# Fitting a minibinder to methylglyoxal synthase

How do you grip a helix that offers so few side chains at its middle? This site on methylglyoxal synthase from Clostridioides difficile has two exposed glycines beside aromatic and aliphatic residues, with amides and charges around the rim. A binder must cover the nonpolar center while giving the polar edge suitable partners.

Target sequence: MNIALVAHDQMKNTMVGFCIGYESILKKYGLYATGTTGKRIMDETELNINRLASGPLGGDQQIGSLIVTQEIDLVIFLRDPLTSQAHETDIQALIRLCDVYHVPIATNLASAEIFIKALDRGELSWREVRKSKSQRI

Starting binder, 66 residues: MSEREEFERIARRLFRIAERIVEAMEKNGDKEAKRFLRVIRRAAREGEGDYITLAVLALLFLRAQR

The two are predicted to dock like this:
């Protein structure tokens, strides 16, 4: 089970704080992050992050590719709810992929906590069965 | 005083309350609270100025410890 961690510039410290608080859960799973966010998480935690390209260099597209190939099981995407909509098309594109491929996506801290706790309880295990059956065809 | 300015003042007060709770945990030797406190203070200084978000983050941190 793998988690993608995405934070736009104004939310990177918030993502790091979330990862500190939930490190005991997160360390059980494969973690992907864009390069800058991944570096900052690893600077403050003992989590192992698969660092993708930075957002401007195609990191969001790399996450989208992993969603399509069923390699991401949960997305946590934090953005500043009070600032301009400069990156709104990128967010909507990622949400659309999550909808098509039935990947849970959390776009705020409260949803992220609910989803990582559900993952830790095994409530996303149906994804492993689905992927196994699809590969048999 | 606008409603926005009053909301921001209330949000800053909420963040300071949450900050004091985490600080008490740090003073009791909680190493995760120490790292967390450093990170939320950096967020506040760098103009991640949504104090509601910072207060929620601290609340979730406290819940994750229990």

All structures and binding effects here are computed, so read them as predictions, not measurements.

Initially, the binder's second helix sets V39 against target V16 and I20, while its R35 and R38 pair with target E23 and E44. Its third helix covers target G17, F18, G21 and L109. Each step modifies the incumbent, the best design so far, and substitutions always refer to the binder.

## 1. F7->A + E48->S + L60->I

F7, in helix 1, has no lasting target contact. Loop residue E48 touches target Q10 and hydrogen-bonds to N13 and T14, while L60, in helix 3, rests against target L109 and E113.

Taken together, the substitutions appear to disfavor binding in the model and are discarded. No reliable bound arrangement emerges. Losing the F7 ring may loosen the binder's fold, but its effect is not isolated.

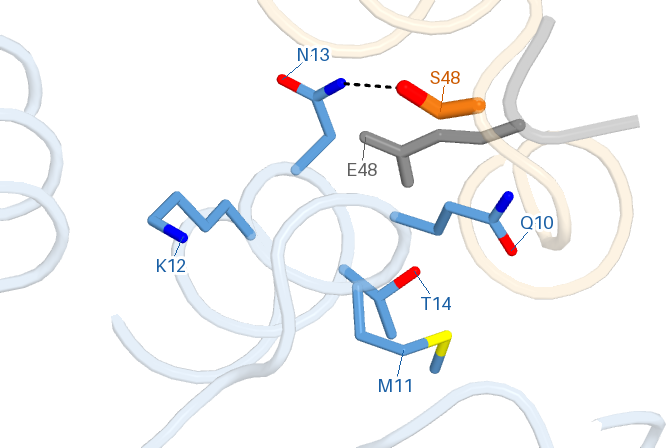
E48->S near target Q10, N13 and T14, with the old side chain gray, the new one orange and target residues blue. Throughout, dashed lines are the polar contacts of just the one model drawn; the discussion ignores those that don't recur across predictions.

## 2. E48->S + D50->T + Q65->M

E48 again starts beside target Q10, N13 and T14. Its loop neighbor D50 touches target L82 near the similarly charged D80, and Q65, in helix 3, grazes target G21.

The predicted binding is about unchanged, so the starting design stays. S48 still reaches target Q10 and N13, T50 keeps target L82, and M65 has no steady partner. Relief of charge repulsion may offset the lost hydrogen bonds.

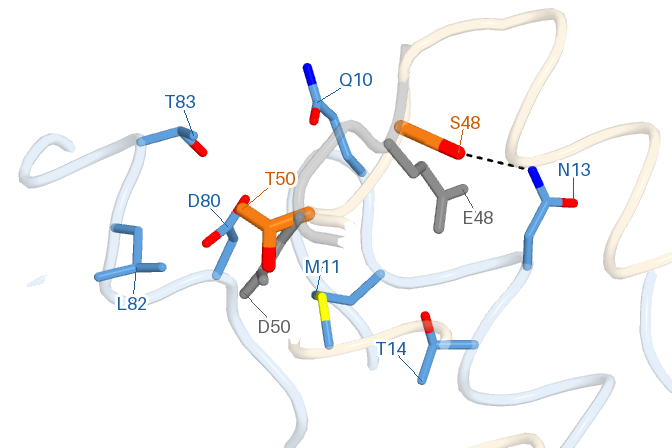
E48->S and D50->T near target Q10, N13, D80 and L82.

## 3. E48->T + L60->I

Branched side chains replace the glutamate bonded to target N13 and T14 and the leucine lying on target L109 and E113.

The computed consequence is strengthened binding, and this becomes the incumbent. T48 makes no steady contact, but I60 adds target F18 and Y22 to leucine's partners. Isoleucine's shape probably suits this aromatic patch, although the two substitutions share the credit.

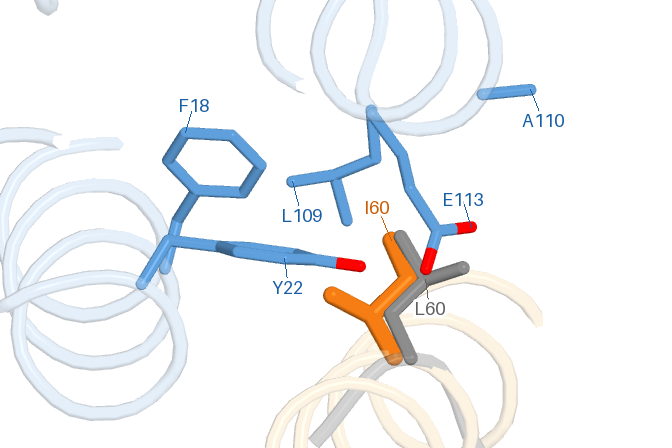
L60->I among target F18, Y22, L109 and E113.

## 4. D30->S + K31->E + E32->A

These residues span the entrance to helix 2. Only E32 reaches the target, brushing its I20.

Following these substitutions, the target is predicted to be bound better, and all three carry forward. Their own contacts stay the same, but T48 now hydrogen-bonds to target Q10 and Q65 to the backbone of target G21, while R35 loses its bond to target E44's backbone. A small shift in seating may be responsible.

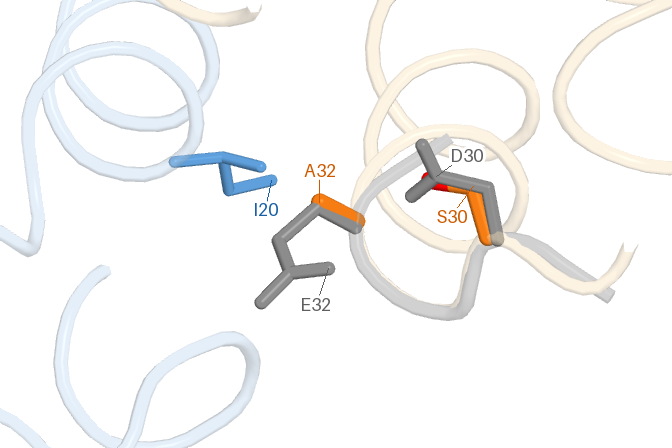
E32->A and D30->S with target I20.

## 5. I10->A + A24->R + V56->T

I10 and A24 lie off the interface in helix 1. V56, in helix 3, leans on target L109.

The modeled interaction is essentially undisturbed by these changes, and the incumbent stays. T56 still meets target L109, plausibly because threonine resembles valine in shape.

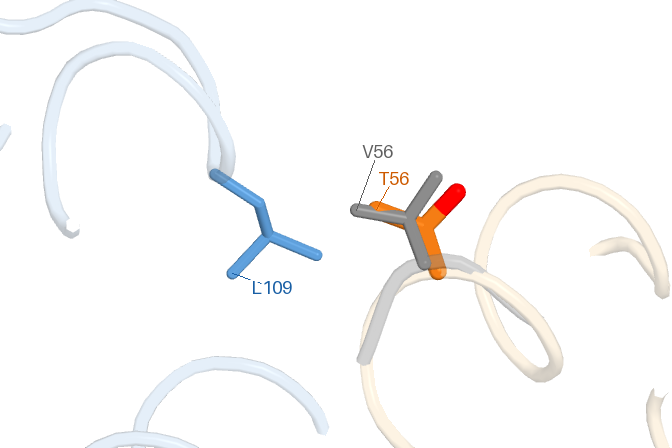
V56->T beside target L109.

## 6. F36->L + D50->E

F36, in helix 2, covers target G17, while loop residue D50 now has no regular partner.

Taken as a pair, these appear to disfavor predicted binding and are dropped. L36 still meets target G17 and E50 reaches target L82, but V39 loses target I20 and E46 its hydrogen bond to target N13. A flat ring may cover glycine better than leucine does, though the longer acid could also contribute.

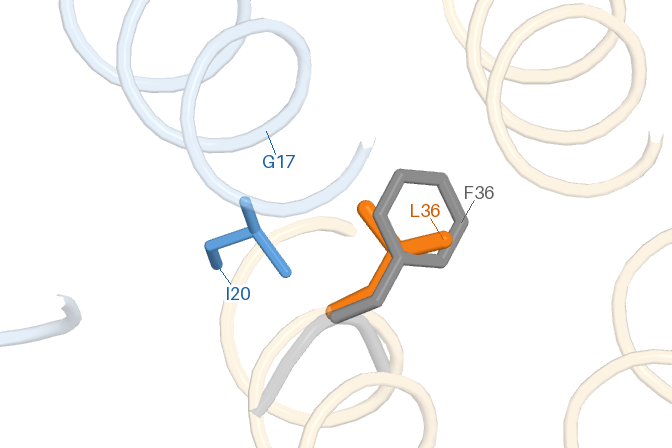
F36->L near target G17 and I20.

## 7. R4->Y + I10->A + V56->T

In helix 1, R4 skims target L82 and I10 has no target partner. V56 contacts target L109.

The computed call is about level with the incumbent, which remains. Y4 settles against target L82 and T56 retains target L109, suggesting that extra packing at this edge adds little.

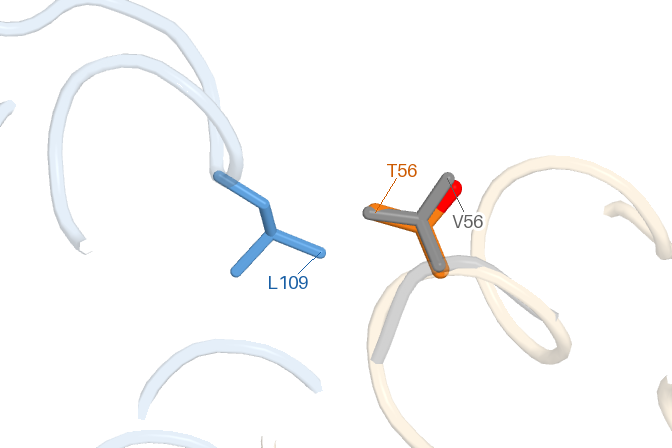
V56->T next to target L109.

## 8. R38->N + F61->L + Q65->H

R38 forms a salt bridge with target E44. In helix 3, F61 lies over target G21 and Q65 hydrogen-bonds to that glycine's backbone.

The predicted consequence is greatly weakened binding, so the incumbent stands. The binder cannot be placed with confidence. Removing a charge pair, a flat ring and an amide together probably costs too much, but their shares cannot be separated.

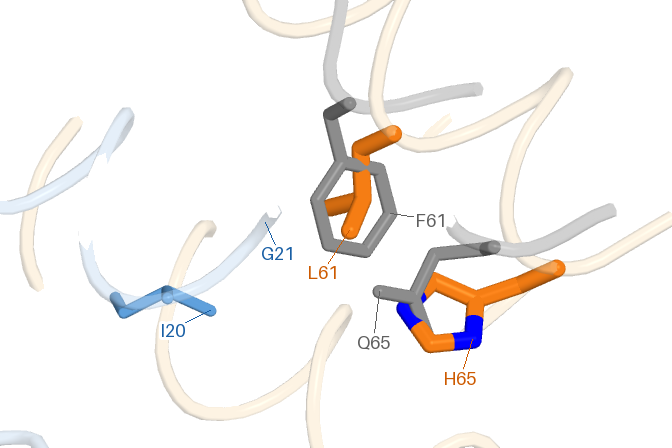
F61->L and Q65->H near target I20 and G21.

## 9. A18->L + A44->E + L59->A

These binder positions lie in helices 1, 2 and 3 respectively, and none consistently touches the target.

Following the change, the target is expected to be bound better, making this the incumbent. The new side chains also stay off the interface, while T48 moves its hydrogen bond from target Q10 to N13. The contacts do not explain the gain.

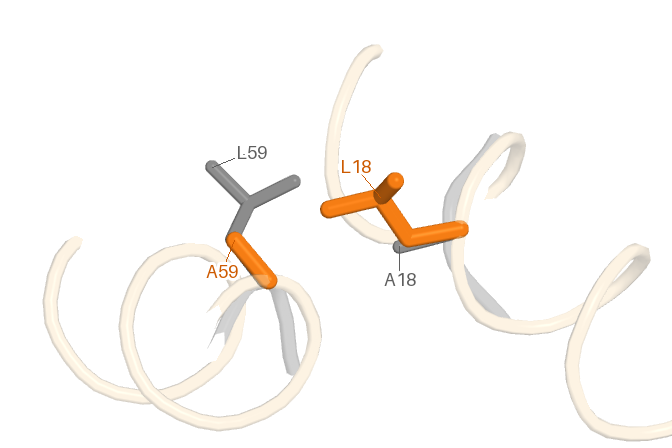
A18->L and L59->A, with no target residue close enough to draw.

## 10. E31->K + A32->S + A59->L

A32 grazes target I20 from helix 2, while E31 and A59 make no lasting contact.

These substitutions leave the predicted interaction about as it was and are not kept. S32 still only brushes target I20. Restoring L59 without evident cost suggests that alanine there was not essential to the previous gain.

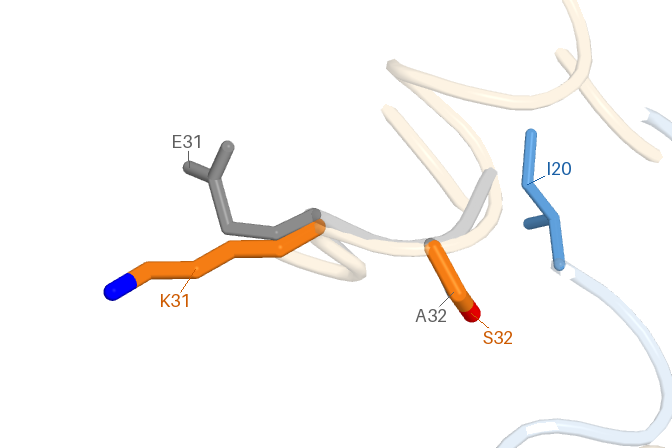
A32->S and E31->K with target I20.

## 11. V39->N + E46->S + L57->F

V39 nestles among target N13, V16, I20 and E44, and E46 hydrogen-bonds to target N13. From helix 3, L57 meets target T14, G17, F18 and L109.

Taken as a set, these appear to strongly disfavor binding in the model and are rejected. No dependable complex results. Asparagine may bury unsatisfied polar atoms, phenylalanine may crowd leucine's space, and serine may fall short of its partner.

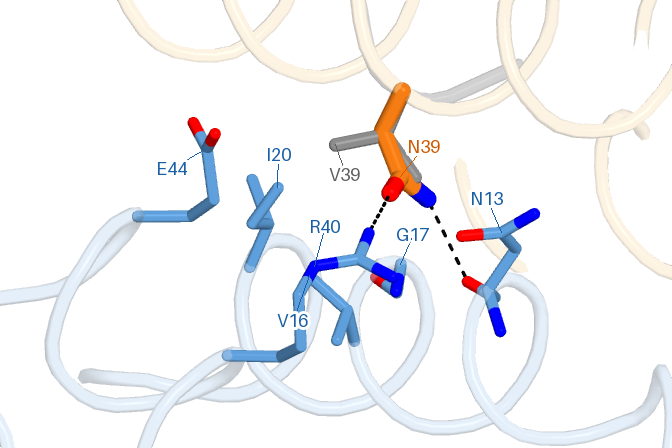
V39->N among target N13, V16, I20 and E44.

## 12. V39->I + T48->E + I60->L

V39 touches target N13, V16, I20 and E44, and T48 meets target Q10 and N13. I60 spans target F18, Y22, L109 and E113.

The prediction is weakened binding relative to the incumbent, which stays. I39 keeps valine's partners and E48 gains backbone hydrogen bonds, but L60 loses both aromatics. This mirrors step 3 and suggests that the aromatic packing outweighs extra loop bonds.

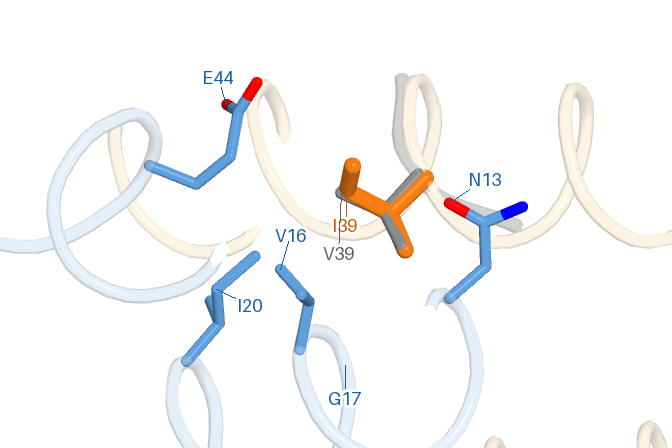
V39->I among target N13, V16, I20 and E44.

## 13. E6->R + I10->A

Both positions belong to helix 1 and lack steady target contacts.

The computed consequence is preserved binding, with no change of incumbent. Neither new residue engages the target, which may be why even a charge reversal is tolerated.

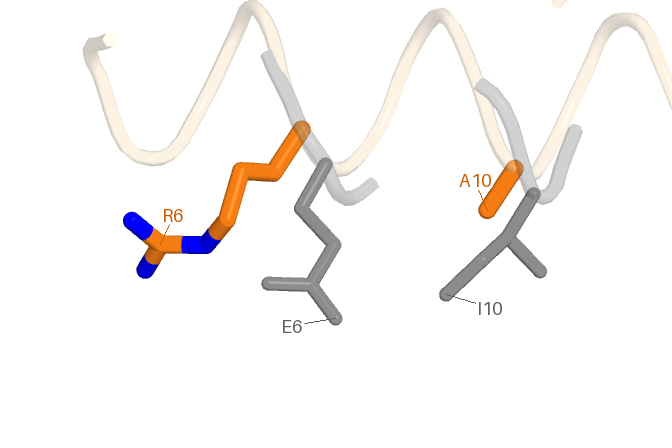
E6->R and I10->A, with no target residue near enough to show.

## 14. L14->E + A58->S

L14, in helix 1, and A58, in helix 3, are nonpolar residues outside the interface.

Following these substitutions, the target is predicted to be bound about as well as by the incumbent, which is retained. Both polar replacements remain out of contact. Binder T53 now touches target T14, without evident net benefit.

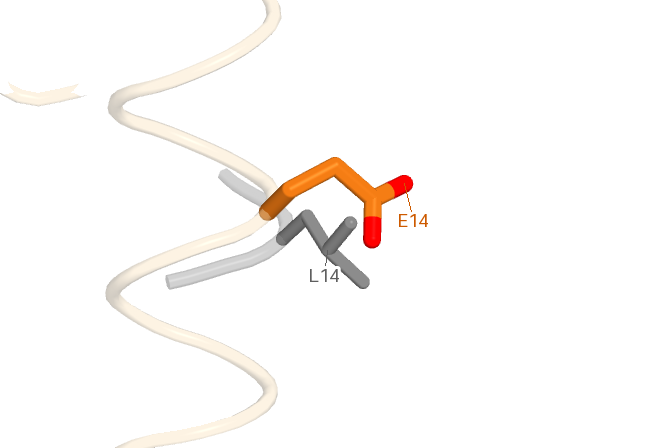
L14->E, with no target residue within drawing range.

## 15. A24->E + A32->S + T48->D

A24 has no target partner, and A32 skims target I20. T48 rests on target Q10 and hydrogen-bonds to N13.

The modeled interaction is largely undisturbed, so the incumbent holds. D48 keeps both partners, suggesting that another short, oxygen-bearing side chain can do threonine's job.

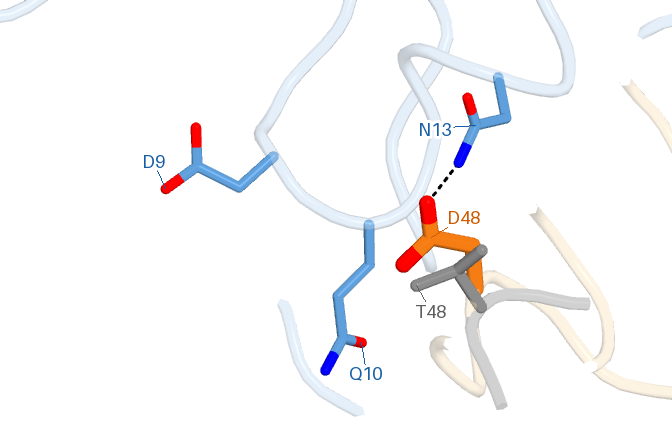
T48->D near target D9, Q10 and N13.

## 16. A32->W + R38->K + I60->W

A32 brushes target I20 and R38 pairs with target E44. I60 sits against target F18, Y22, L109 and E113.

Taken together, these appear to sharply disfavor predicted binding and are discarded. The model finds no trustworthy placement. Tryptophan may be too bulky at either position, and lysine may not reproduce arginine's salt-bridge geometry.

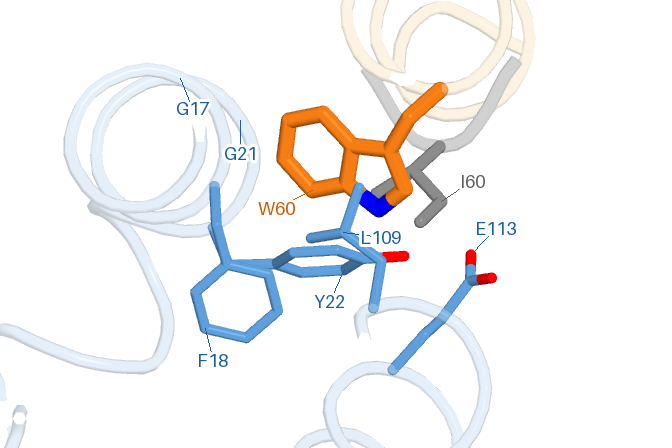
I60->W among target F18, Y22, L109 and E113.

## 17. R9->A + I17->R + T48->S

R9 and I17 lie off the interface in helix 1, while T48 engages target Q10 and N13.

The computed call is roughly unchanged binding, and the incumbent stays. S48 preserves both contacts, so threonine's methyl group seems dispensable.

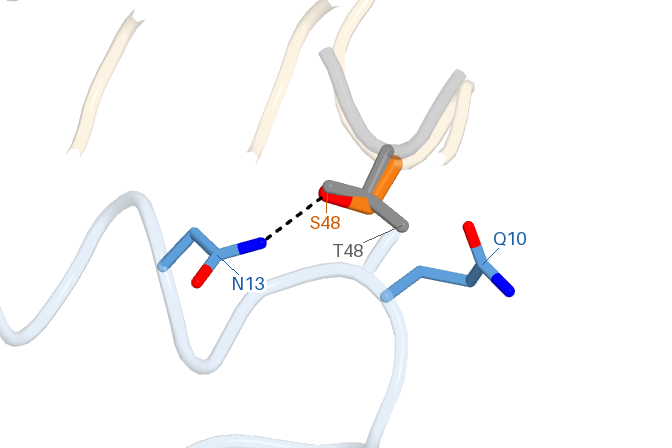
T48->S beside target Q10 and N13.

## What this target wants

The best design combines steps 3, 4 and 9: A18->L + D30->S + K31->E + E32->A + A44->E + E48->T + L59->A + L60->I. It has a confidently modeled interface and is predicted to bind far better than the start.

Final sequence: MSEREEFERIARRLFRILERIVEAMEKNGSEAAKRFLRVIRRAEREGTGDYITLAVLAAIFLRAQR

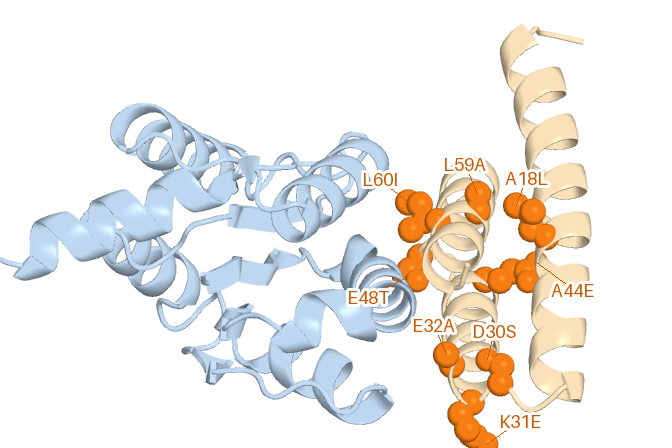
The final complex, with the target pale blue, the binder pale orange and side chains that differ from the start as orange spheres.

The predictions favor a center of modestly sized aliphatic side chains: V39 against target V16 and I20, L57 against target F18 and L109, and I60 reaching target F18 and Y22. Flat rings at binder positions 36 and 61 cover target G17 and G21.

At the rim, they favor keeping R35 and R38 opposite target E23 and E44, with R63 opposite target E113. Binder E46 and a short polar residue at 48 hydrogen-bond to target N13, and Q65 to target G21's backbone. Position 56 accepts valine or threonine, and much of helix 1 tolerates change.

The predictions argue against large aromatics at binder positions 57 and 60, a polar residue at 39, and replacing R38 or the phenylalanines at 7, 36 and 61. Each warning comes from grouped substitutions, so it remains an inference.